Antibody Fv design against the FAD assembly factor SdhE

The site on SdhE from Stappiaceae posed a problem of mixed chemistry. A helical face crowded with carboxylates lay beside a patch of alanine, lysine and tryptophan, so a binder had to balance charge while covering scattered nonpolar surface. All structures and outcomes here came from computational prediction, and none was measured in an assay.

Target: MTAENPNTAVEGPLDPRRKRILFRSTHRGIREMDILLGGFIRQHVASLEDDELDEVEAMLDIPDQELYAWMTGRTQVPAKWDTALFRRILEFRKQQVAG

Starting Fv: VH: QVQLTESGPGLVAPSQSLSITCTVSGFSITDRIFHWVRQPPGKGLEWLVVIKGEENSYYNSALKSRLSISKDNSKSQVFLKMNSLQTDDTAMYYCARGFLMNYWGQGTTLTVSS VL: DIELTQSPATLSVTPGDSVSLSCRASQSISKYLHWYQQKSHESPRLLIKYASTLESGIPSRFSGSGSGTDFTLSINSVETEDFGMYFCQQNYNAESTFGGGTKLEIK

The predicted pose of the binder on its target:
Amino acid sequence: MTAENPNTAVEGPLDPRRKRILFRSTHRGIREMDILLGGFIRQHVASLEDDELDEVEAMLDIPDQELYAWMTGRTQVPAKWDTALFRRILEFRKQQVAG
Amino acid sequence: QVQLTESGPGLVAPSQSLSITCTVSGFSITDRIFHWVRQPPGKGLEWLVVIKGEENSYYNSALKSRLSISKDNSKSQVFLKMNSLQTDDTAMYYCARGFLMNYWGQGTTLTVSS
Amino acid sequence: DIELTQSPATLSVTPGDSVSLSCRASQSISKYLHWYQQKSHESPRLLIKYASTLESGIPSRFSGSGSGTDFTLSINSVETEDFGMYFCQQNYNAESTFGGGTKLEIK
């Protein structure tokens, strides 16, 4: 059994945990959040480590209005969420807006 | 398999400083979350500090003035520095990885005694 | 900071008994309460995350419940390998804390 490239987004079967994360991140009810957070998760969920998945699961429980305000810079990101993974998601949004 | 191994001086005199090293194998530590947790003999766990990437660190407020965390990604090492050691700093010191501390090292014992 | 108070300090039980361990937070921490097991001479092991979700590989006899300030770890039909220390931990804020622990010991 050879390991797949961890950067191969959503190719091949995902385990139930990753499938649930993907579903939740793409069905949030605010279109911009579905595109940004859902887009990041679609691209990366297969390669995230278990500890990163724990972080994403907590992040998915944040109300969209609050999360969106942080992502757009309208309010400051709380210290709890000042993580390298969250900064990657913010950078992903910047690339979507710039492109 | 990810493995975390703590190492330190073992025995240190009061009022001195120390550095404890967590060496990580099988895994890149760049942008990963690491904690230091200690356990005095026969007592509970005390959370000390987290680094949530490269420079975003947060400390136990009671110990903040005496602690610092740092890392060297090229050596796959995370460091805990403690200053002004006292005998009640005697404990097992653990490093742990993850948002929820999913992976723990086996710990290293620090004894502070004259 | 957020104080976690665990009770009882010690539970003495016979294998096969069912038990509940309590953890109370000094302020609401939503569901950001996690449970760890530490057996003698071992490192802690994550059991329950976000109050009620079992970590992968943890037997189903373990369960967690609660939200806000009151949390419970339950073990249905204690087995001999379950004896040891149990700690709750919160990461609601950037500064995490552990409870004082509950020792589960054989009667």
């Amino acid at each position: 059994m050879t390991a797949e490239n961890p950067n191969t987004a959503v190719e091949g079967p995902l385990d139930p945990r990753r499938k649930r994360i993907l579903f939740r991140s793409t069905h949030r009810g605010i279109r911009e959040m579905d595109i940004l957070l859902g887009g990041f998760i679609r691209q990366h969920v297969a390669s995230l480590e278990d500890d990163e998945l724990d972080e994403v699961e907590a992040m998915l429980d944040i109300p969209d209005q609050e999360l969106y305000a942080w992502m757009t810079g309208r309010t400051q990101v709380p210290a709890k969420w000042d993580t390298a993974l969250f900064r990657r998601i913010l950078e992903f949004r910047k690339q979507q807006v710039a492109g | 398999q990810v493995q975390l191994t703590e190492s330190g001086p073992g025995l240190v005199a009061p009022s001195q400083s120390l550095s404890i090293t967590c060496t990580v194998s099988g895994f890149s530590i760049t942008d990963r979350i690491f904690h230091w947790v200690r356990q005095p003999p026969g007592k509970g766990l005390e959370w000390l500090v987290v680094i949530k990437g490269e420079e975003n660190s947060y400390y136990n407020s009671a110990l903040k003035s005496r602690l610092s965390i740092s890392k060297d990604n090229s050596k796959s090492q995370v460091f805990l520095k403690m200053n002004s050691l006292q005998t009640d700093d005697t404990a097992m010191y653990y490093c742990a990885r993850g948002f929820l501390m999913n992976y723990w090292g086996q710990g290293t014992t620090l004894t502070v005694s004259s | 900071d957020i104080e976690l108070t665990q009770s009882p300090a010690t539970l003495s039980v016979t294998p096969g008994d069912s038990v509940s361990l309590s953890c109370r937070a000094s302020q609401s921490i939503s569901k950001y309460l996690h449970w760890y097991q530490q057996k003698s001479h071992e490192s802690p092991r994550l059991l329950i995350k976000y109050a009620s979700t079992l970590e992968s590989g943890i037997p189903s006899r373990f369960s967690g419940s609660g939200s806000g300030t009151d949390f419970t770890l339950s073990i249905n039909s204690v087995e001999t390998e379950d004896f040891g220390m149990y700690f709750c931990q919160q990461n609601y804020n950037a500064e995490s804390t552990f409870g004082g622990g509950t020792k589960l010991e054989i009667k």

Numbering is sequential along each chain. Binder residues carry VH or VL, and residues without a prefix belong to SdhE. The starting Fv served as the first lead.

Candidate 1. The edits were VH N56S, where asparagine had hydrogen-bonded to the D82 backbone, and VH G98W, where glycine had grazed D51. Predicted affinity decreased sharply, and no reliable pose emerged. Tryptophan may have been too bulky for a glycine position in CDR-H3.

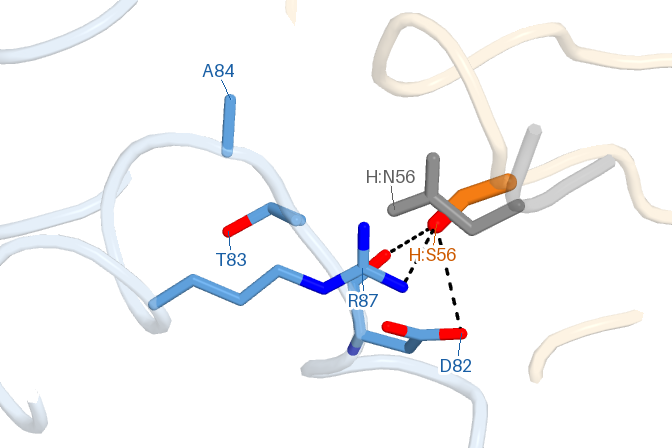
VH N56S near D82 and R87, with the old side chain gray, the new one orange and target residues blue. These views use one predicted model apiece and draw its polar contacts as dashes; only those that persist from model to model count as bonds in the text.

Candidate 2. VH K52T replaced a CDR-H2 lysine touching K80, D82, T83 and A84. VH N56D altered the D82 contact, and VL Y50N removed a tyrosine that met A58 and the D54 backbone. The calculation strongly disfavored the set and could not place it confidently. Aspartate near D82 may have been repelled.

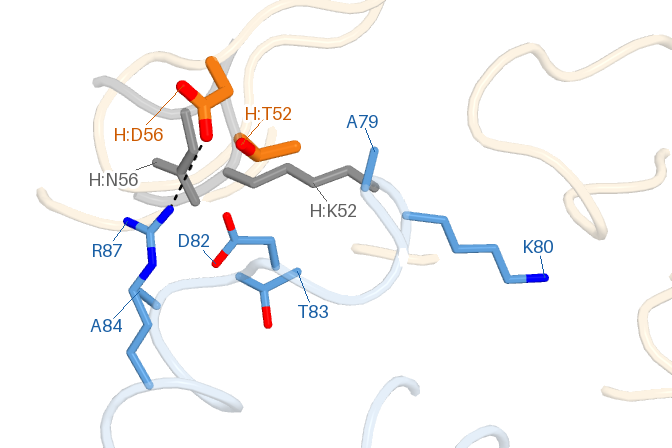
VH K52T and VH N56D near K80, D82, T83 and A84.

Candidate 3. In CDR-H1, VH F27W enlarged a ring resting on E49, and VH I33V shortened a side chain brushing E55 and T83. This was expected to be a much weaker binder, with no dependable pose. The old contacts did not explain so large a loss.

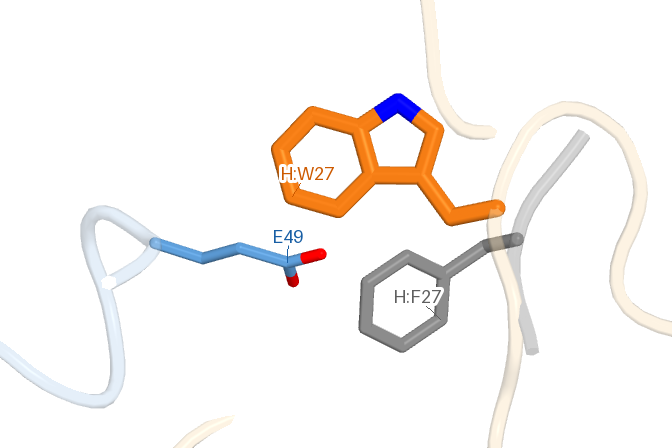
VH F27W beside E49.

Candidate 4. VH Y58R replaced a tyrosine that lay against A79 and hydrogen-bonded to D82, while VH N102P removed a hydrogen-bond partner of D54. The pair was predicted to impair binding severely, leaving the pose uncertain. Proline could not supply that bond and may have distorted CDR-H3.

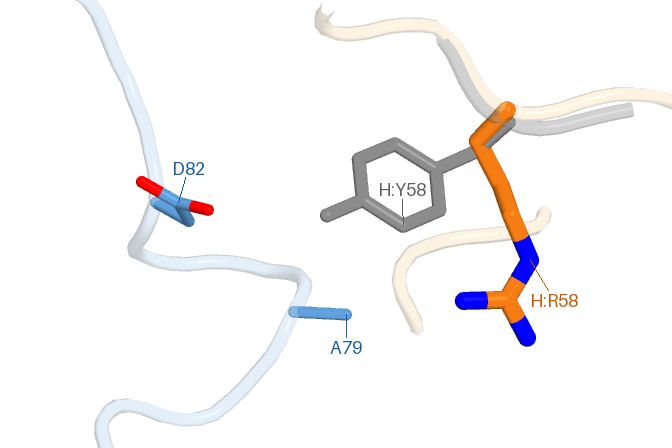
VH Y58R beside A79 and D82.

Candidate 5. VH F99P removed a ring seated against E55, A58 and W81. VL Y32F and VL A94L changed residues touching K80 and A79, respectively. Predicted affinity fell steeply, and no credible complex formed. Losing the CDR-H3 ring was a plausible cause, though not an isolated one.

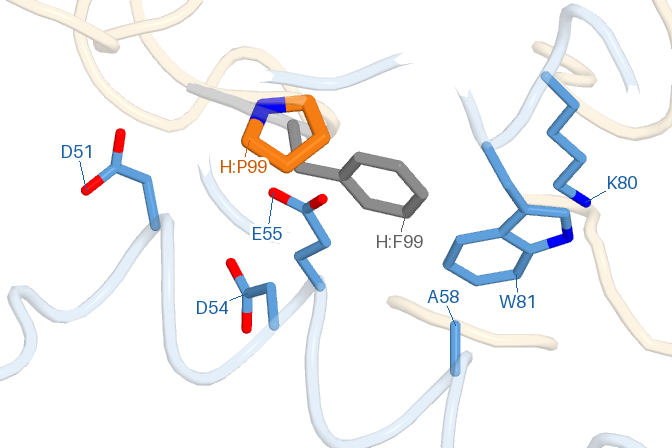
VH F99P overlaid on the earlier pose, near E55, A58 and W81.

Candidate 6. The edits were VH F27E at the E49 contact, VH D31Y at the A84 contact and VH G98R near D51. The calculation heavily disfavored them and gave no trustworthy pose. Glutamate may have repelled E49, or arginine may have crowded the glycine site.

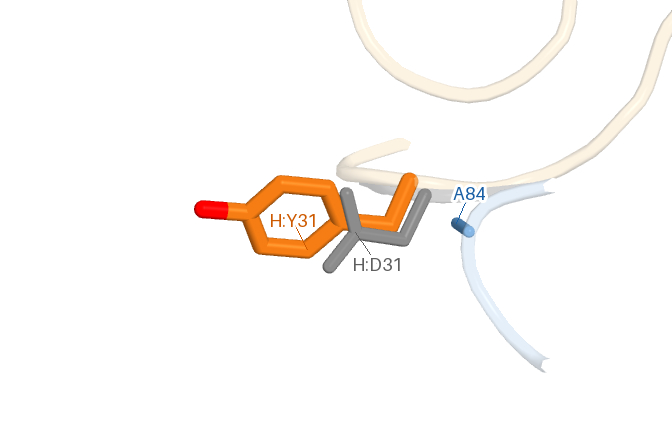
VH D31Y overlaid on the earlier pose, beside A84.

Candidate 7. VH R97Y removed a salt bridge to D51, VH F99R replaced the ring against W81, and VL A94Q lengthened the residue on A79. A far weaker binder was expected, and its placement was unresolved. Moving the positive charge along CDR-H3 probably sacrificed both ion pairing and nonpolar packing.

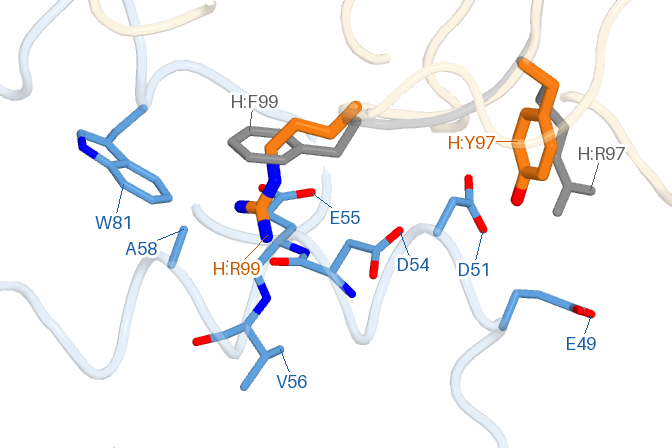
VH F99R and VH R97Y overlaid on the earlier pose, near D51, E55 and W81.

Candidate 8. VH N56D and VH Y58R changed the CDR-H2 residues that hydrogen-bonded to D82. Predicted affinity decreased greatly, without a convincing pose. Arginine could in principle pair with D82, but that apparently did not offset an added carboxylate and the lost ring on A79.

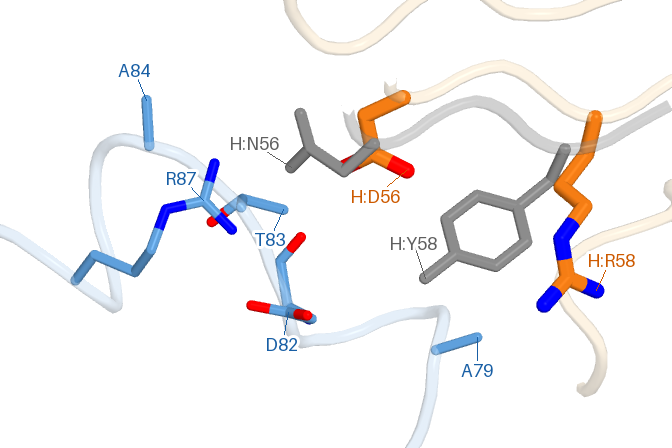
VH N56D and VH Y58R near A79, D82 and R87.

Candidate 9. VH F99H made the ring against W81 smaller and more polar. VL Y32M and VL N91Y changed residues that met K80 through packing and a backbone hydrogen bond, respectively. These edits were predicted to impair binding greatly, and no firm pose resulted. Aromatic packing around K80 and W81 may have suffered.

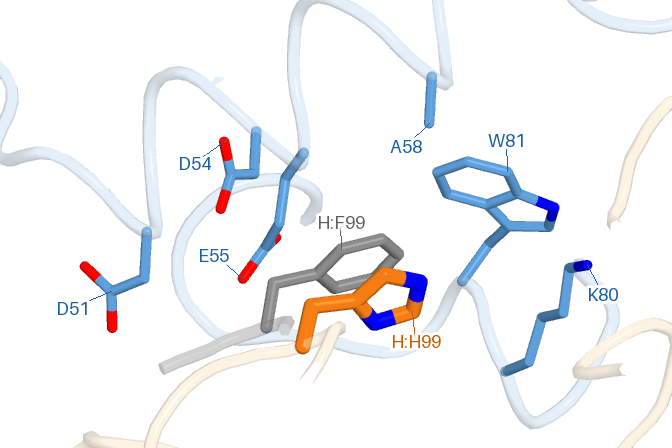
VH F99H near E55, A58 and W81.

Candidate 10. VH R32K replaced an arginine salt-bridged to E52, and VH N56S shortened the residue bonded to the D82 backbone. The calculation favored the pair, which became the current lead. The lysine only grazed E49 and E52, but the serine hydrogen-bonded to D82 and R87. VH R97 gained a salt bridge to E49, and VH Y103 reached D51. These gains may have outweighed the lost bridge, and the tolerated serine pointed to VH G98W as the problem in candidate 1.

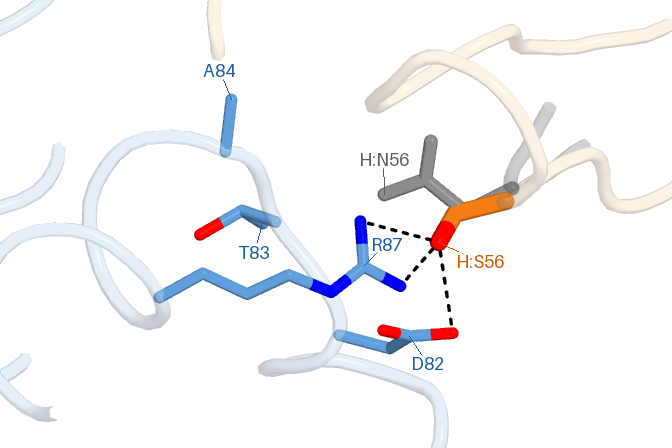
VH N56S near D82, T83, A84 and R87.

Candidate 11. VH K52P replaced the lysine that now bonded to the A79 and K80 backbones and touched D82, T83 and A84. VL Y32F removed a hydroxyl from the ring on K80. Predicted affinity increased, and both edits entered the current lead. Proline kept T83 packing and the backbone bond to A84, and phenylalanine stayed on K80, although VH S56 lost R87 and VH Y58 stopped packing on D82. The contacts did not explain the gain, though proline may have stiffened CDR-H2.

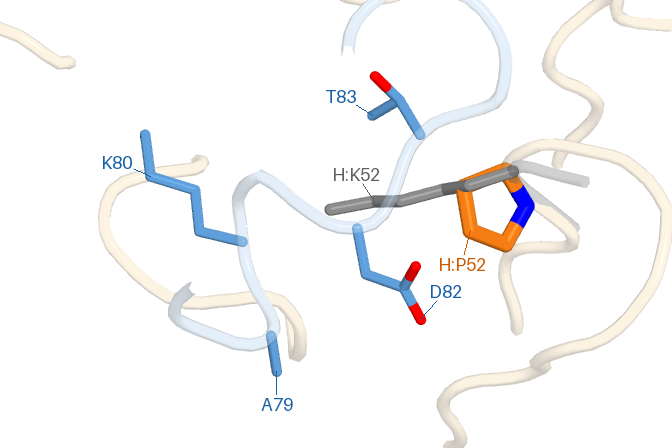
VH K52P near A79, K80, D82 and T83.

Candidate 12. VH D31Y changed the residue on A84, and VH R97T removed the arginine bridging E49 and D51. This was expected to be a much weaker binder. Tyrosine still touched A84 and VL F32 gained A58, but threonine made no lasting contact, VH P52 lost T83 and A84, and VH S56 lost its D82 bond. The missing salt bridges were the likeliest cause.

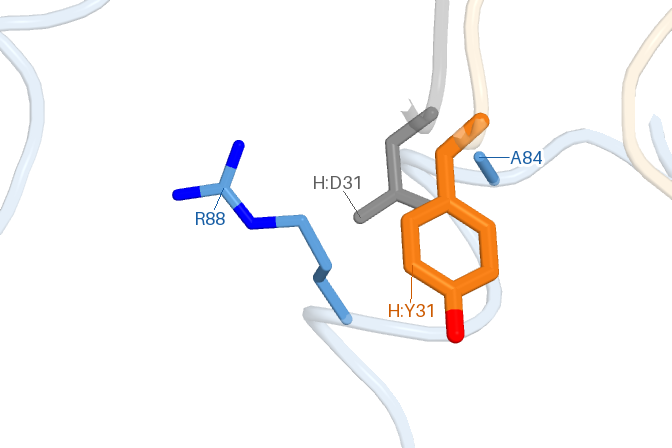
VH D31Y near A84 and R88.

Candidate 13. VH S56T changed a hydrogen-bond partner of D82, VL Y50W the tyrosine on A58 and the D54 backbone, and VL Y92R a residue whose backbone bonded to K80. The calculation strongly disfavored the combination. Tryptophan lay against D54, E57 and A58 without the hydrogen bond, threonine and arginine made only glancing contacts, and VH Y58 lost its D82 bond. Broader packing apparently could not replace those polar contacts.

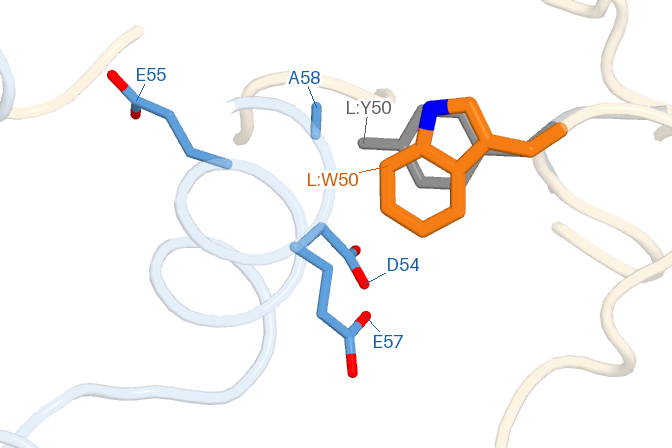
VL Y50W near D54, E57 and A58.

Candidate 14. VH T30K changed a residue with no stable target contact, VH K32R the lysine grazing E49 and E52, and VH P52R the proline on T83 and A84. Predicted affinity decreased. VH K30 stayed unengaged, and VH R32 regained E52. VH R52 bonded to the A79 and K80 backbones but lost A84, while VH Y103 left D51. A flexible side chain may have suited CDR-H2 less well than proline.

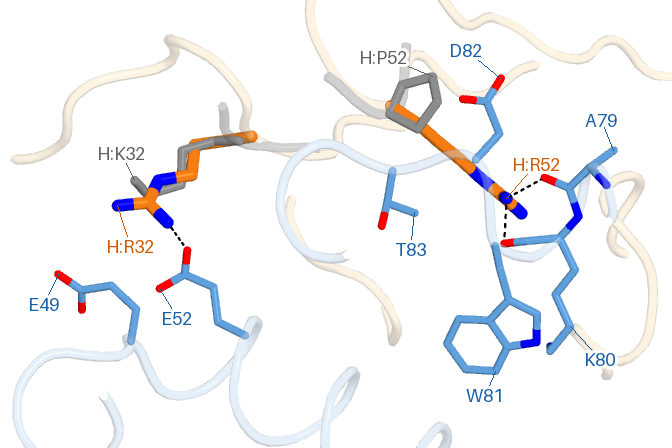
VH P52R and VH K32R near E52, A79, K80 and T83.

Candidate 15. The edits were VH S56E at the D82 contact, VL Y50M at D54 and A58, and VL N91D, where the backbone bonded to K80. They were predicted to impair binding. Aspartate added a salt bridge to K80, VH K32 paired with E49 and VL F32 reached W81. However, glutamate faced D82, methionine kept only A58, and VH P52 and VH Y58 lost contacts. Repulsion and lost hydrogen bonds probably outweighed the gains.

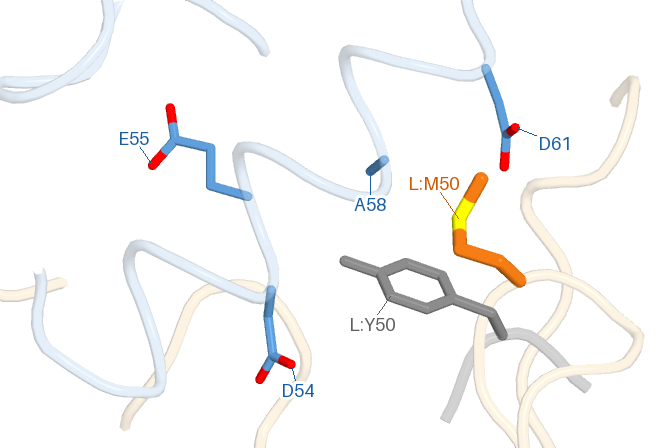
VL Y50M near D54, E55 and A58.

Candidate 16. VH S56I removed the hydroxyl bonded to D82, and VH F99M replaced the ring on E55 and W81. Predicted affinity dropped sharply, with no reliable pose. Methionine may have lacked the flat surface needed, or isoleucine may have fitted poorly beside D82.

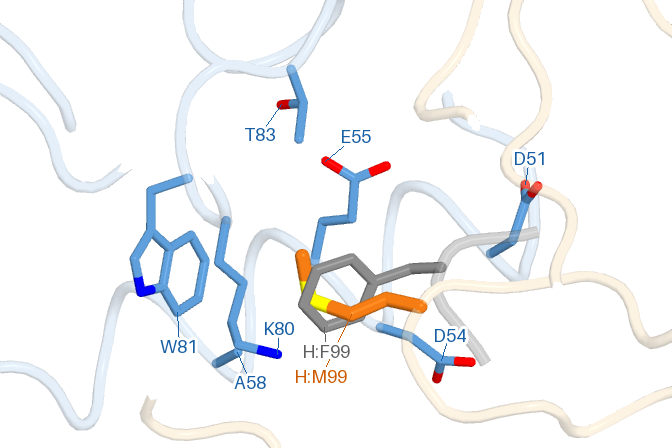
VH F99M near E55, A58 and W81.

Candidate 17. VH K32R replaced the lysine skimming E49 and E52, while VH F34L and VL S56L changed residues without persistent target contacts. This was expected to be a stronger binder and became the current lead. Arginine formed salt bridges to E49 and E52, and VH F99 gained K80. Neither leucine engaged the target, VH D31 left A84, and VH S56 and VH Y58 lost their D82 bonds. The bridges plausibly helped, but VH K32R had also appeared in disfavored candidate 14, so indirect effects of the leucines remained possible.

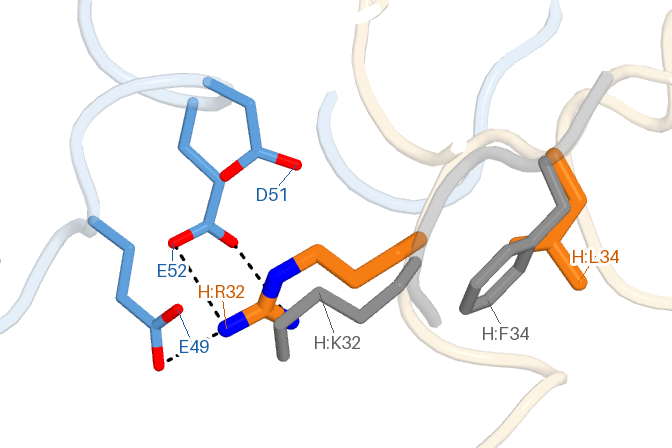
VH K32R and VH F34L near E49, D51 and E52.

Candidate 17 was the best design overall, with a confidently modelled interface and far higher predicted affinity than the start. It carried VH F34L, VH K52P, VH N56S, VL Y32F and VL S56L, with VH R32 restored.

Final Fv: VH: QVQLTESGPGLVAPSQSLSITCTVSGFSITDRILHWVRQPPGKGLEWLVVIPGEESSYYNSALKSRLSISKDNSKSQVFLKMNSLQTDDTAMYYCARGFLMNYWGQGTTLTVSS VL: DIELTQSPATLSVTPGDSVSLSCRASQSISKFLHWYQQKSHESPRLLIKYASTLELGIPSRFSGSGSGTDFTLSINSVETEDFGMYFCQQNYNAESTFGGGTKLEIK

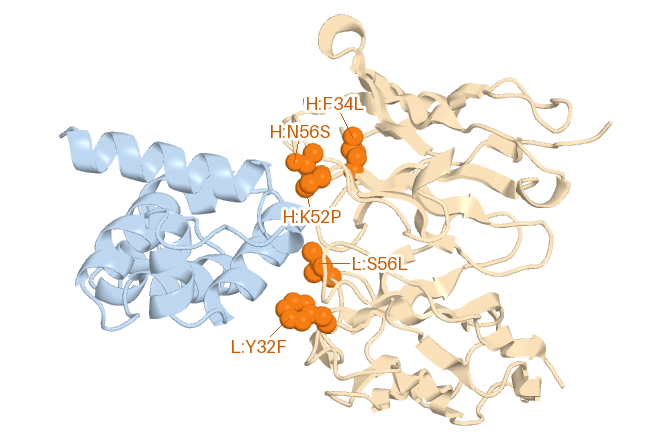
The final complex, with the target pale blue, the binder pale orange and side chains differing from the start as orange spheres.

No edit was tested alone, so the preferences were inferred. The predictions favored cations along the acidic face: VH R32 at E49 and E52, VH R97 at E49 and D51, VL K49 at D54 and VL K31 at D61. VL Y50 and VH N102 added hydrogen bonds to D54. Aromatic rings suited VH F99 against E55, A58, K80 and W81, VL F32 against K80, and VH Y58 against A79. The backbones of VL N91 and VL Y92 also held K80. In CDR-H2, the favored designs combined proline at VH 52 with a small polar serine at VH 56, although hydrogen bonds to D82 were dispensable. The calculation disfavored every candidate that put a carboxylate at VH 56, added bulk at VH G98, or replaced VH R97, VH F99, VH Y58 or VL Y50.